# Design review of a minibinder against a PqqD family protein

The target was a PqqD family protein from Chloroflexota, or possibly one domain of it. Its binding site spanned a group of β-strands and the neighboring helices and loops.

Target sequence: MPVQLQIAEDVLFQTVADEAVLLNIADNHYYGLDDVATRMWQLLAEHGTEEAVIEAMLAEYDVDEATLHQDFAALVTELEQRGLIKRVDRQ

Starting binder sequence: MKRFDPEERRAEYERRAQQPPPPKWRAAARRLARRAGIDVAPDALLPQDPPAVIGEFRYRFTPLN

Folding the sequences together gives this model.
């Protein structure tokens, strides 16, 4: 079963047009997301798995699947390292 | 369907990385700080620390592999 990814509890999210800012209130660090990263974040929050996010992104963007996988995996690694998301077991 | 061109995104990232964070990000960060009850001077939130580039850099460009 795929691992679930969940937005961390101490993260606030504010959109600005198609972009966004994240605030981690656990350490008061801010992060900016461009329009594509914001969409990935929203889809991650909605679906909770890499497979579902990739499928949705391929429906919305003209992109090579291998490139999208690499970019999303890199984003997840960065978000996890900064405590913005966590891996969880669900049911 | 939107185009996802890594080379074009890398060039844009490099230009933006040499500039301060966009004013719209600063304004949004200030709103978030107020909602969270963080009592800091407005300048302390943004201009000396550009927003982390994780989303803008890592996502706009293919990882350096």
């Amino acid at each position: 079963m795929p691992v679930q990814l969940q937005i961390a509890e101490d993260v606030l999210f504010q959109t600005v047009a198609d972009e966004a800012v994240l605030l981690n209130i656990a350490d008061n660090h801010y992060y900016g997301l461009d329009d594509v990263a914001t969409r990935m974040w929203q889809l991650l929050a909605e679906h909770g798995t890499e497979e579902a996010v990739i499928e949705a992104m391929l429906a919305e963007y003209d992109v090579d699947e291998a490139t999208l996988h690499q970019d999303f995996a890199a984003l997840v690694t960065e978000l996890e390292q900064r405590g913005l998301i966590k891996r969880v077991d669900r049911q | 369907m939107k185009r996802f061109d890594p080379e074009e995104r890398r060039a844009e990232y490099e230009r933006r990385a040499q500039q301060p964070p966009p004013p719209k990000w600063r304004a949004a960060a200030r709103r978030l700080a107020r909602r969270a009850g963080i009592d800091v001077a407005p300048d302390a939130l943004l201009p000396q620390d550009p927003p982390a580039v994780i989303g803008e850099f890592r996502y706009r460009f293919t990882p350096l592999n």

All structures and binding effects described here were computed, and none was measured.

In the starting model, the binder's second helix laid W25, A28, A29 and L32 across the target's strands. The binder's N-terminus followed the target's E60–V63 stretch, and its first helix formed salt bridges to target E19, D34 and D71. Each variant was built from and compared with the best design so far, called the reference.

## R60Q

Against the reference, R60Q likely tied on predicted binding. The arginine, in the binder's second strand, had no stable partner, whereas glutamine rested on target D34. The pose shifted and binder F4 reached target M40, but these contacts brought no net benefit, and the mutation was not kept.

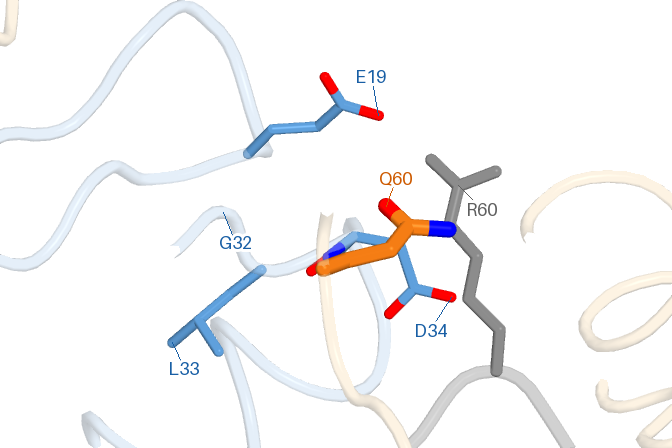
R60Q near target E19, G32, L33 and D34 (blue), with the old side chain (gray) overlaid on the pose of the new one (orange). Dashes in these pictures mark polar contacts in a single prediction; the description keeps to bonds found in a majority of the models.

## L32V and A36Q

L32V with A36Q was predicted to be unfavorable for binding. In the second helix, L32 had nestled among target L12, Q14, V21 and L23, while A36 grazed target L12, L23 and I25. The variant could not be placed reliably and was dropped. Valine may have been too short for this greasy patch, or glutamine too large and polar.

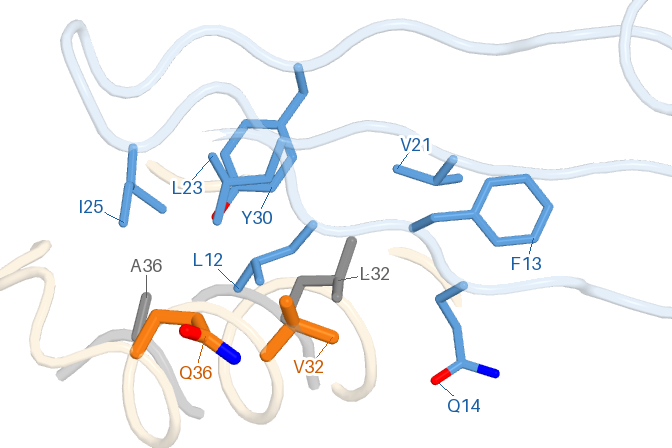
L32V and A36Q overlaid on the reference pose, beside target L12, Q14, V21, L23 and I25.

## A29P and R35T

With A29P and R35T present, modelled binding appeared greatly diminished. Binder A29 had lain against target Y30 and hydrogen-bonded to it through the backbone, while binder R35 only brushed target F13 and Q14. No dependable pose emerged, and the pair was discarded. Proline plausibly disrupted the second helix, although its effect was not isolated.

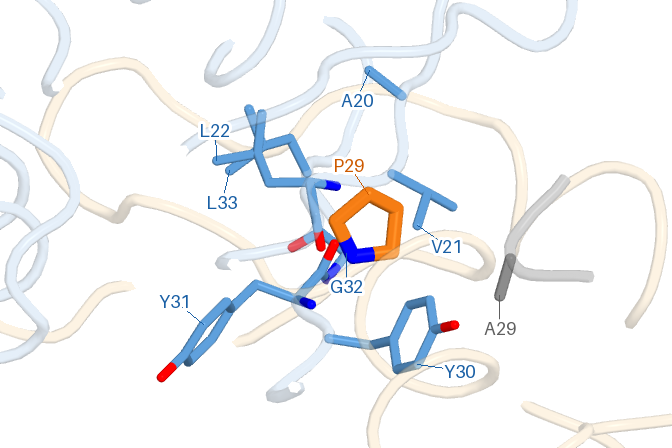
A29P overlaid on the reference pose, near target V21, Y30, Y31 and G32.

## A33E and Y59F

Relative to the reference, A33E with Y59F lowered predicted affinity. Binder A33 had lightly touched target L23 and Y30, and binder Y59 had no lasting contact. A carboxylate beside those hydrophobic side chains may have been costly, but the variant's placement was too uncertain to tell. Neither mutation was kept.

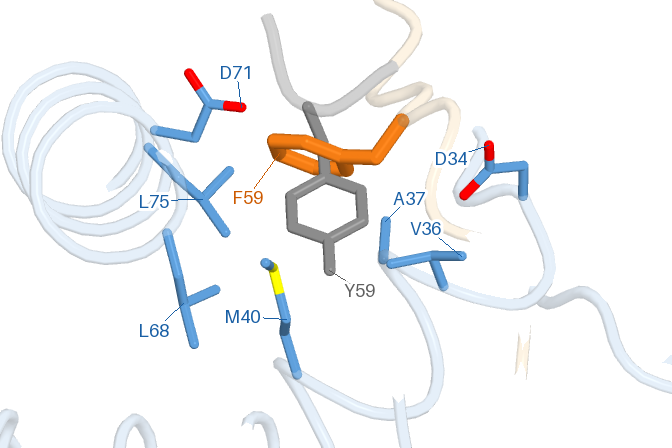
Y59F with target D34, V36, M40, D71 and L75.

## A29L

The A29L change seemed to hurt computed binding. Alanine had sat directly against target Y30, and leucine left the complex poorly defined. Together with the proline variant, this suggested that the position needed a small, helix-compatible residue. Alanine stayed.

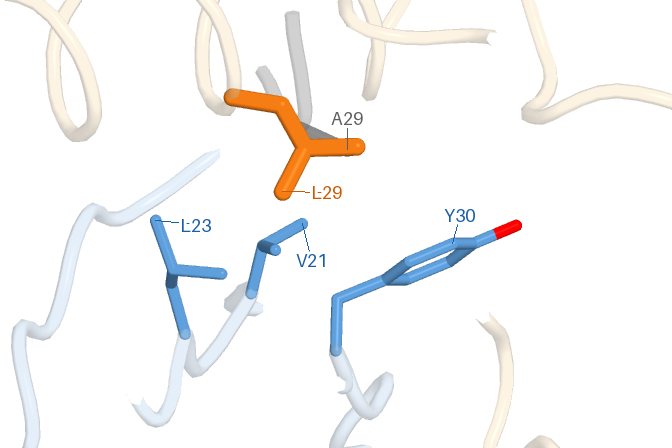
A29L beside target V21, L23 and Y30.

## M1R and V53G

Against the reference, M1R with V53G likely won on predicted binding. Methionine had touched target Y61 and D62. Arginine extended that contact to target A59 and E60 and hydrogen-bonded to the backbone of target L58 and Y61. A positive side chain generally suits the exposed carbonyls at such a helix end.

Binder V53 had no regular partner, and its glycine replacement skimmed target N28, perhaps loosening the loop. The pose shifted, and binder A29 lost its hydrogen bond to target Y30. Neither mutation could be credited alone, and both entered the reference.

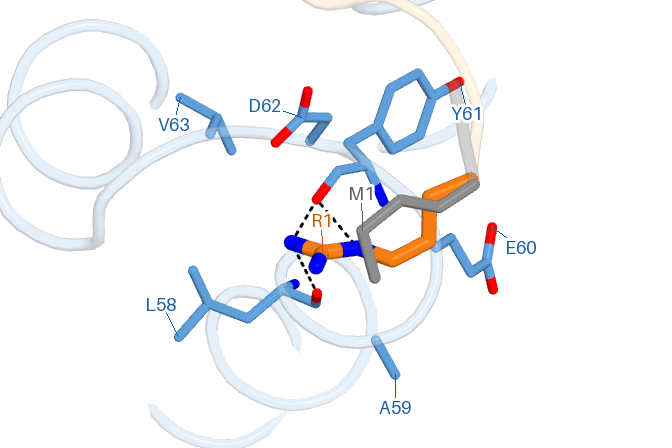
M1R beside the target stretch from L58 to V63.

## R16K and R60Y

R16K with R60Y was about neutral for modelled binding. Lysine lost the salt bridge to target E19. In the shifted pose, binder R60 had bridged to target E78 but lay near the positive target R82. Tyrosine replaced both charge interactions with packing, hydrogen-bonded to target R82 and added backbone pairing with target D34. Gains and losses may have cancelled, and the reference stood.

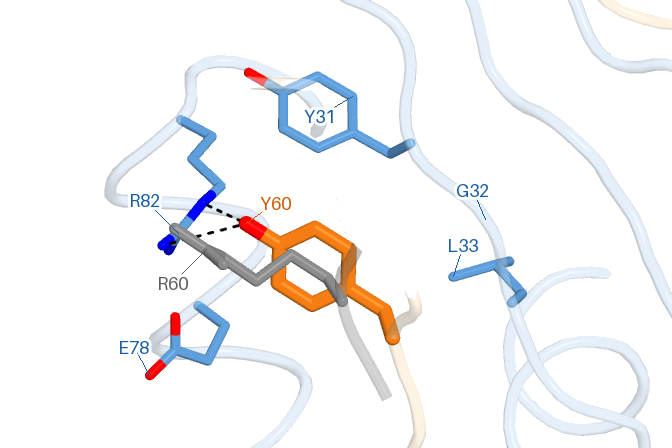
R60Y with target Y31, G32, E78 and R82.

## F61Y

In the presence of F61Y, predicted binding appeared diminished. Phenylalanine had leaned on target L33 and D34, whereas tyrosine gave no trustworthy pose. The added hydroxyl may have been hard to accommodate, though no contact established this. Phenylalanine was retained.

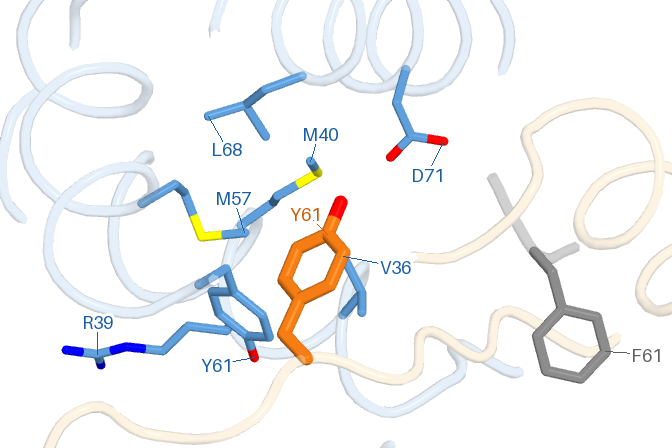
Binder F61Y overlaid on the reference pose, with target V36, M40, Y61, L68 and D71.

## I38T

With the reference as the baseline, I38T sharply lowered expected affinity. This loop isoleucine had only grazed target L23 and N28, too little to explain the loss, and the variant had no clear placement. Isoleucine might have supported the binder's own fold, and it stayed.

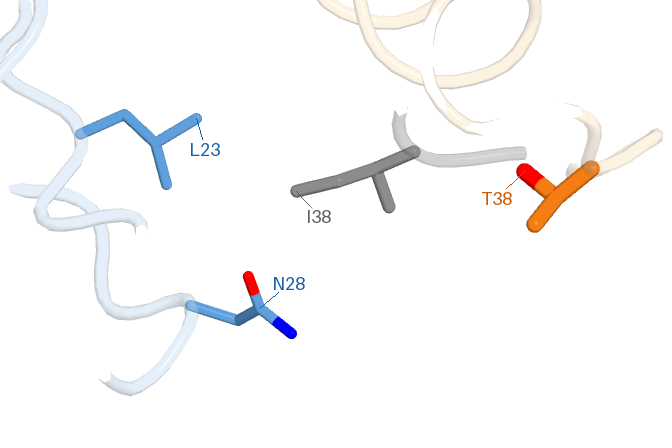
I38T overlaid on the reference pose, near target L23 and N28.

## E56M

The E56M change seemed to help predicted binding. Glutamate had paired through its backbone with target N28 and Y30. Methionine instead settled among target Y31, L33, L75 and L79, a hydrophobic pocket between strand and helix that probably suited a flexible, uncharged side chain.

The pose shifted. Binder G55 now paired with target D34, binder I54 reached target L75 and E78, and binder R60 left target R82. Binder R35 also lost a hydrogen bond to the backbone of target F13. The benefit may therefore have come partly from repositioning the strand. This variant became the reference.

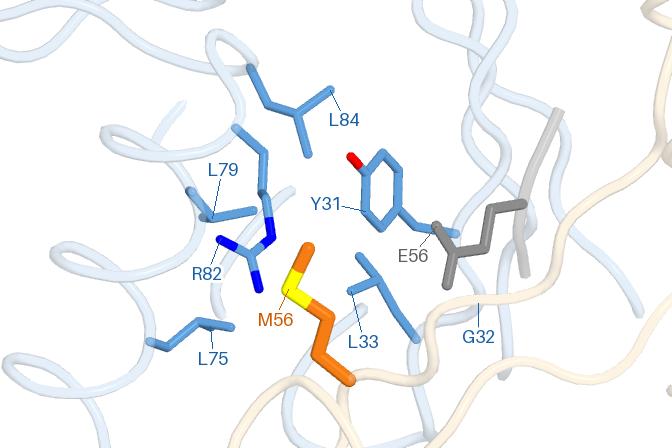
E56M with target Y31, L33, L75 and L79, the old binder overlaid on the new pose.

## R1E and F61Y

Against the reference, R1E with F61Y likely lost heavily on computed binding. Glutamate gave up arginine's hydrogen bonds to target L58 and Y61, possibly repelled by target E60 and D62, and binder K2 lost its backbone pairing there.

In a shifted pose, binder residue 61 moved from target Y30 to the helical patch around target V36, M40 and L68, hydrogen-bonding to target D71. These extensive new contacts did not rescue the variant, which was dropped. Since F61Y had already lost on its own, the damage could not be assigned wholly to R1E.

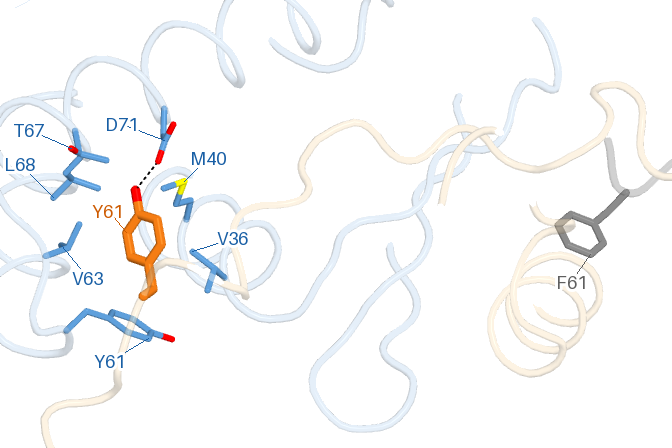
Binder F61Y with target V36, M40, Y61, L68 and D71, the old binder overlaid on the new pose.

## K24G

K24G was roughly neutral for predicted binding. Lysine had rested on target V16, which glycine scarcely reached, so that contact apparently contributed little. The reference was unchanged.

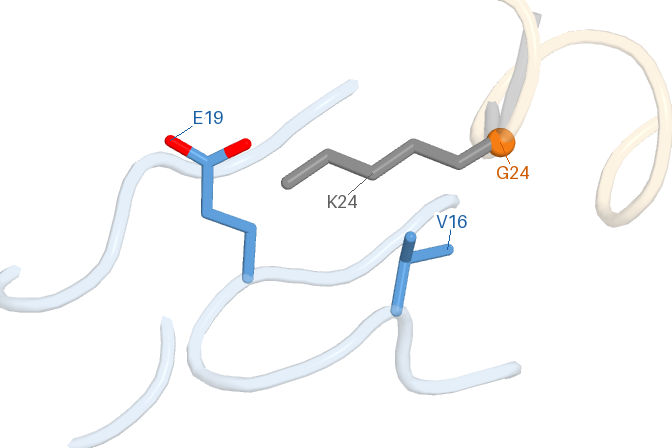
K24G near target V16 and E19.

## I54N

With I54N present, modelled binding appeared essentially unaffected. Isoleucine had covered target A74, L75 and E78, while asparagine merely brushed target D71. Other contacts rearranged, with binder A52 meeting target E78 and binder R58 meeting target R82, which may have compensated. The mutation was not carried forward.

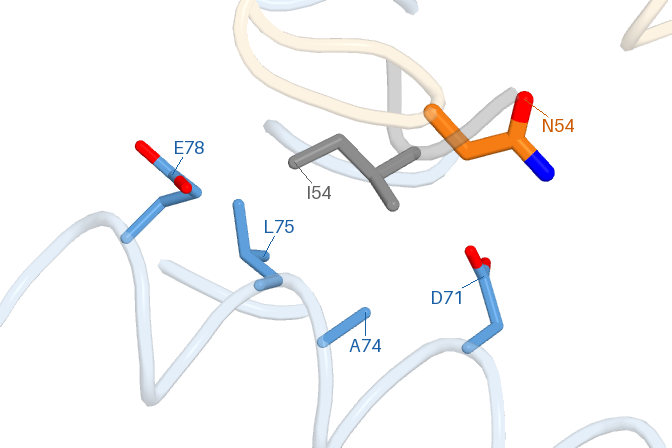
I54N beside target D71, A74, L75 and E78.

## R35E

Relative to the reference, R35E greatly raised predicted affinity. Arginine had only skimmed target L12, F13 and Q14, and glutamate made no persistent contact, so direct interactions did not explain the gain. Elsewhere, binder I38 moved from target N28 to I25, binder P6 met target T67, and binder R58 met target H29. An indirect effect on the binder's fold or seating was possible. R35E joined the reference.

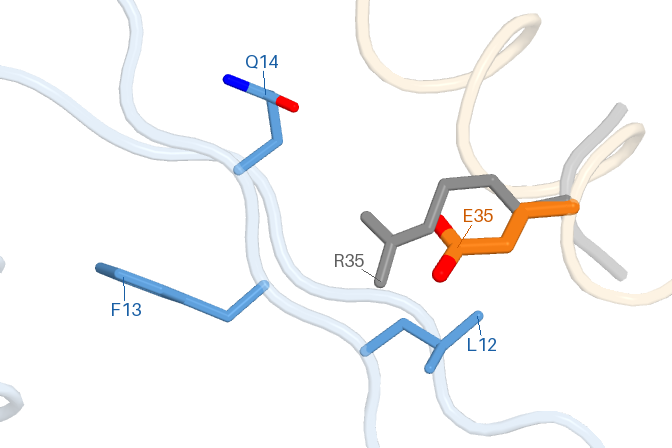
R35E near target L12, F13 and Q14.

## R31E

The R31E change seemed to hurt computed binding badly. Both side chains made only glancing contact with target Q14. Farther away, binder I38 left target I25, and binder F61 lost its contact with target L23 and its backbone pairing with target N28. Binder A29 regained its hydrogen bond to target Y30, to no avail. The same charge reversal thus had opposite effects one helical turn apart, for reasons the local contacts did not reveal. Arginine stayed.

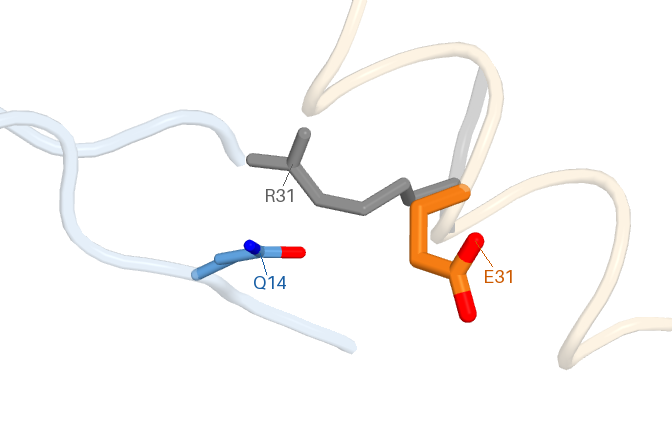
R31E beside target Q14.

## F57H

Against the reference, F57H likely tied on modelled binding. Both residues paired with target G32 through the backbone, which probably explained the tolerance for a different ring. Binder W25 lost contact with target V16 and L33 without evident cost. The mutation was not adopted.

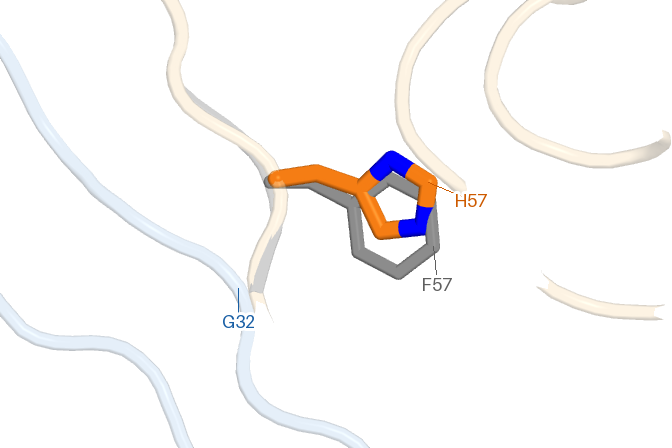
F57H beside target G32.

## R26Y and A28D

R26Y with A28D was predicted to be strongly unfavorable for binding. Binder R26 had lightly touched target Y30, and tyrosine found no stable partner. Binder A28 had fitted against target Q14 and V21, whereas aspartate contacted target V16. Binder W25 lost its hydrogen bond to target E19 and its packing against target V16 and L33. A charge on this close-fitting helix face seemed the likelier cause, but the mutations were not separated. Both were discarded.

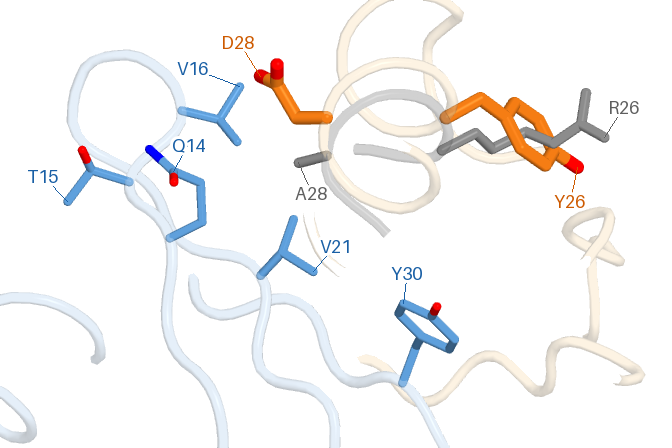
A28D and R26Y with target Q14, V16, V21 and Y30.

## The final design: M1R, R35E, V53G and E56M

The best design carried these four mutations. It was predicted to bind far better than the start, with a confidently modelled interface.

Final binder sequence: RKRFDPEERRAEYERRAQQPPPPKWRAAARRLAREAGIDVAPDALLPQDPPAGIGMFRYRFTPLN

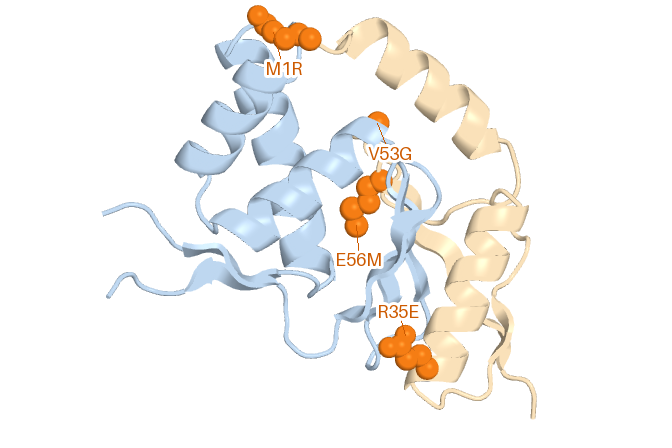
The final complex, with the target pale blue, the binder pale orange and side chains that differ from the start as orange spheres.

## What the predictions favored

The predictions favored a binder strand paired along target N28, Y30, G32 and D34, with a flexible hydrophobic residue at binder position 56 reaching target Y31, L33, L75 and L79. At the N-terminus, they favored arginine at position 1, introduced together with G53, and backbone pairing from K2 to the target's acidic turn. Binder F4 occupied the patch around target M40, and binder R9 bridged to target D34 and D71, though neither binder residue was varied.

On the binder's second helix, the favored face combined bulky W25 and L32 with alanines at 28, 29, 33 and 36. Of these, only position 29 was tested alone. Single mutations also supported binder E35, R31, I38 and F61, the first three despite little direct contact. Binder positions 24, 54, 57 and 60 tolerated the replacements tried.

The models argued against proline, added bulk or acidic groups at the helix's close-fitting alanines, and against an acidic first residue, mostly on evidence from paired mutations. Glutamate at binder position 31, threonine at 38 and tyrosine at 61 each lowered predicted binding on its own.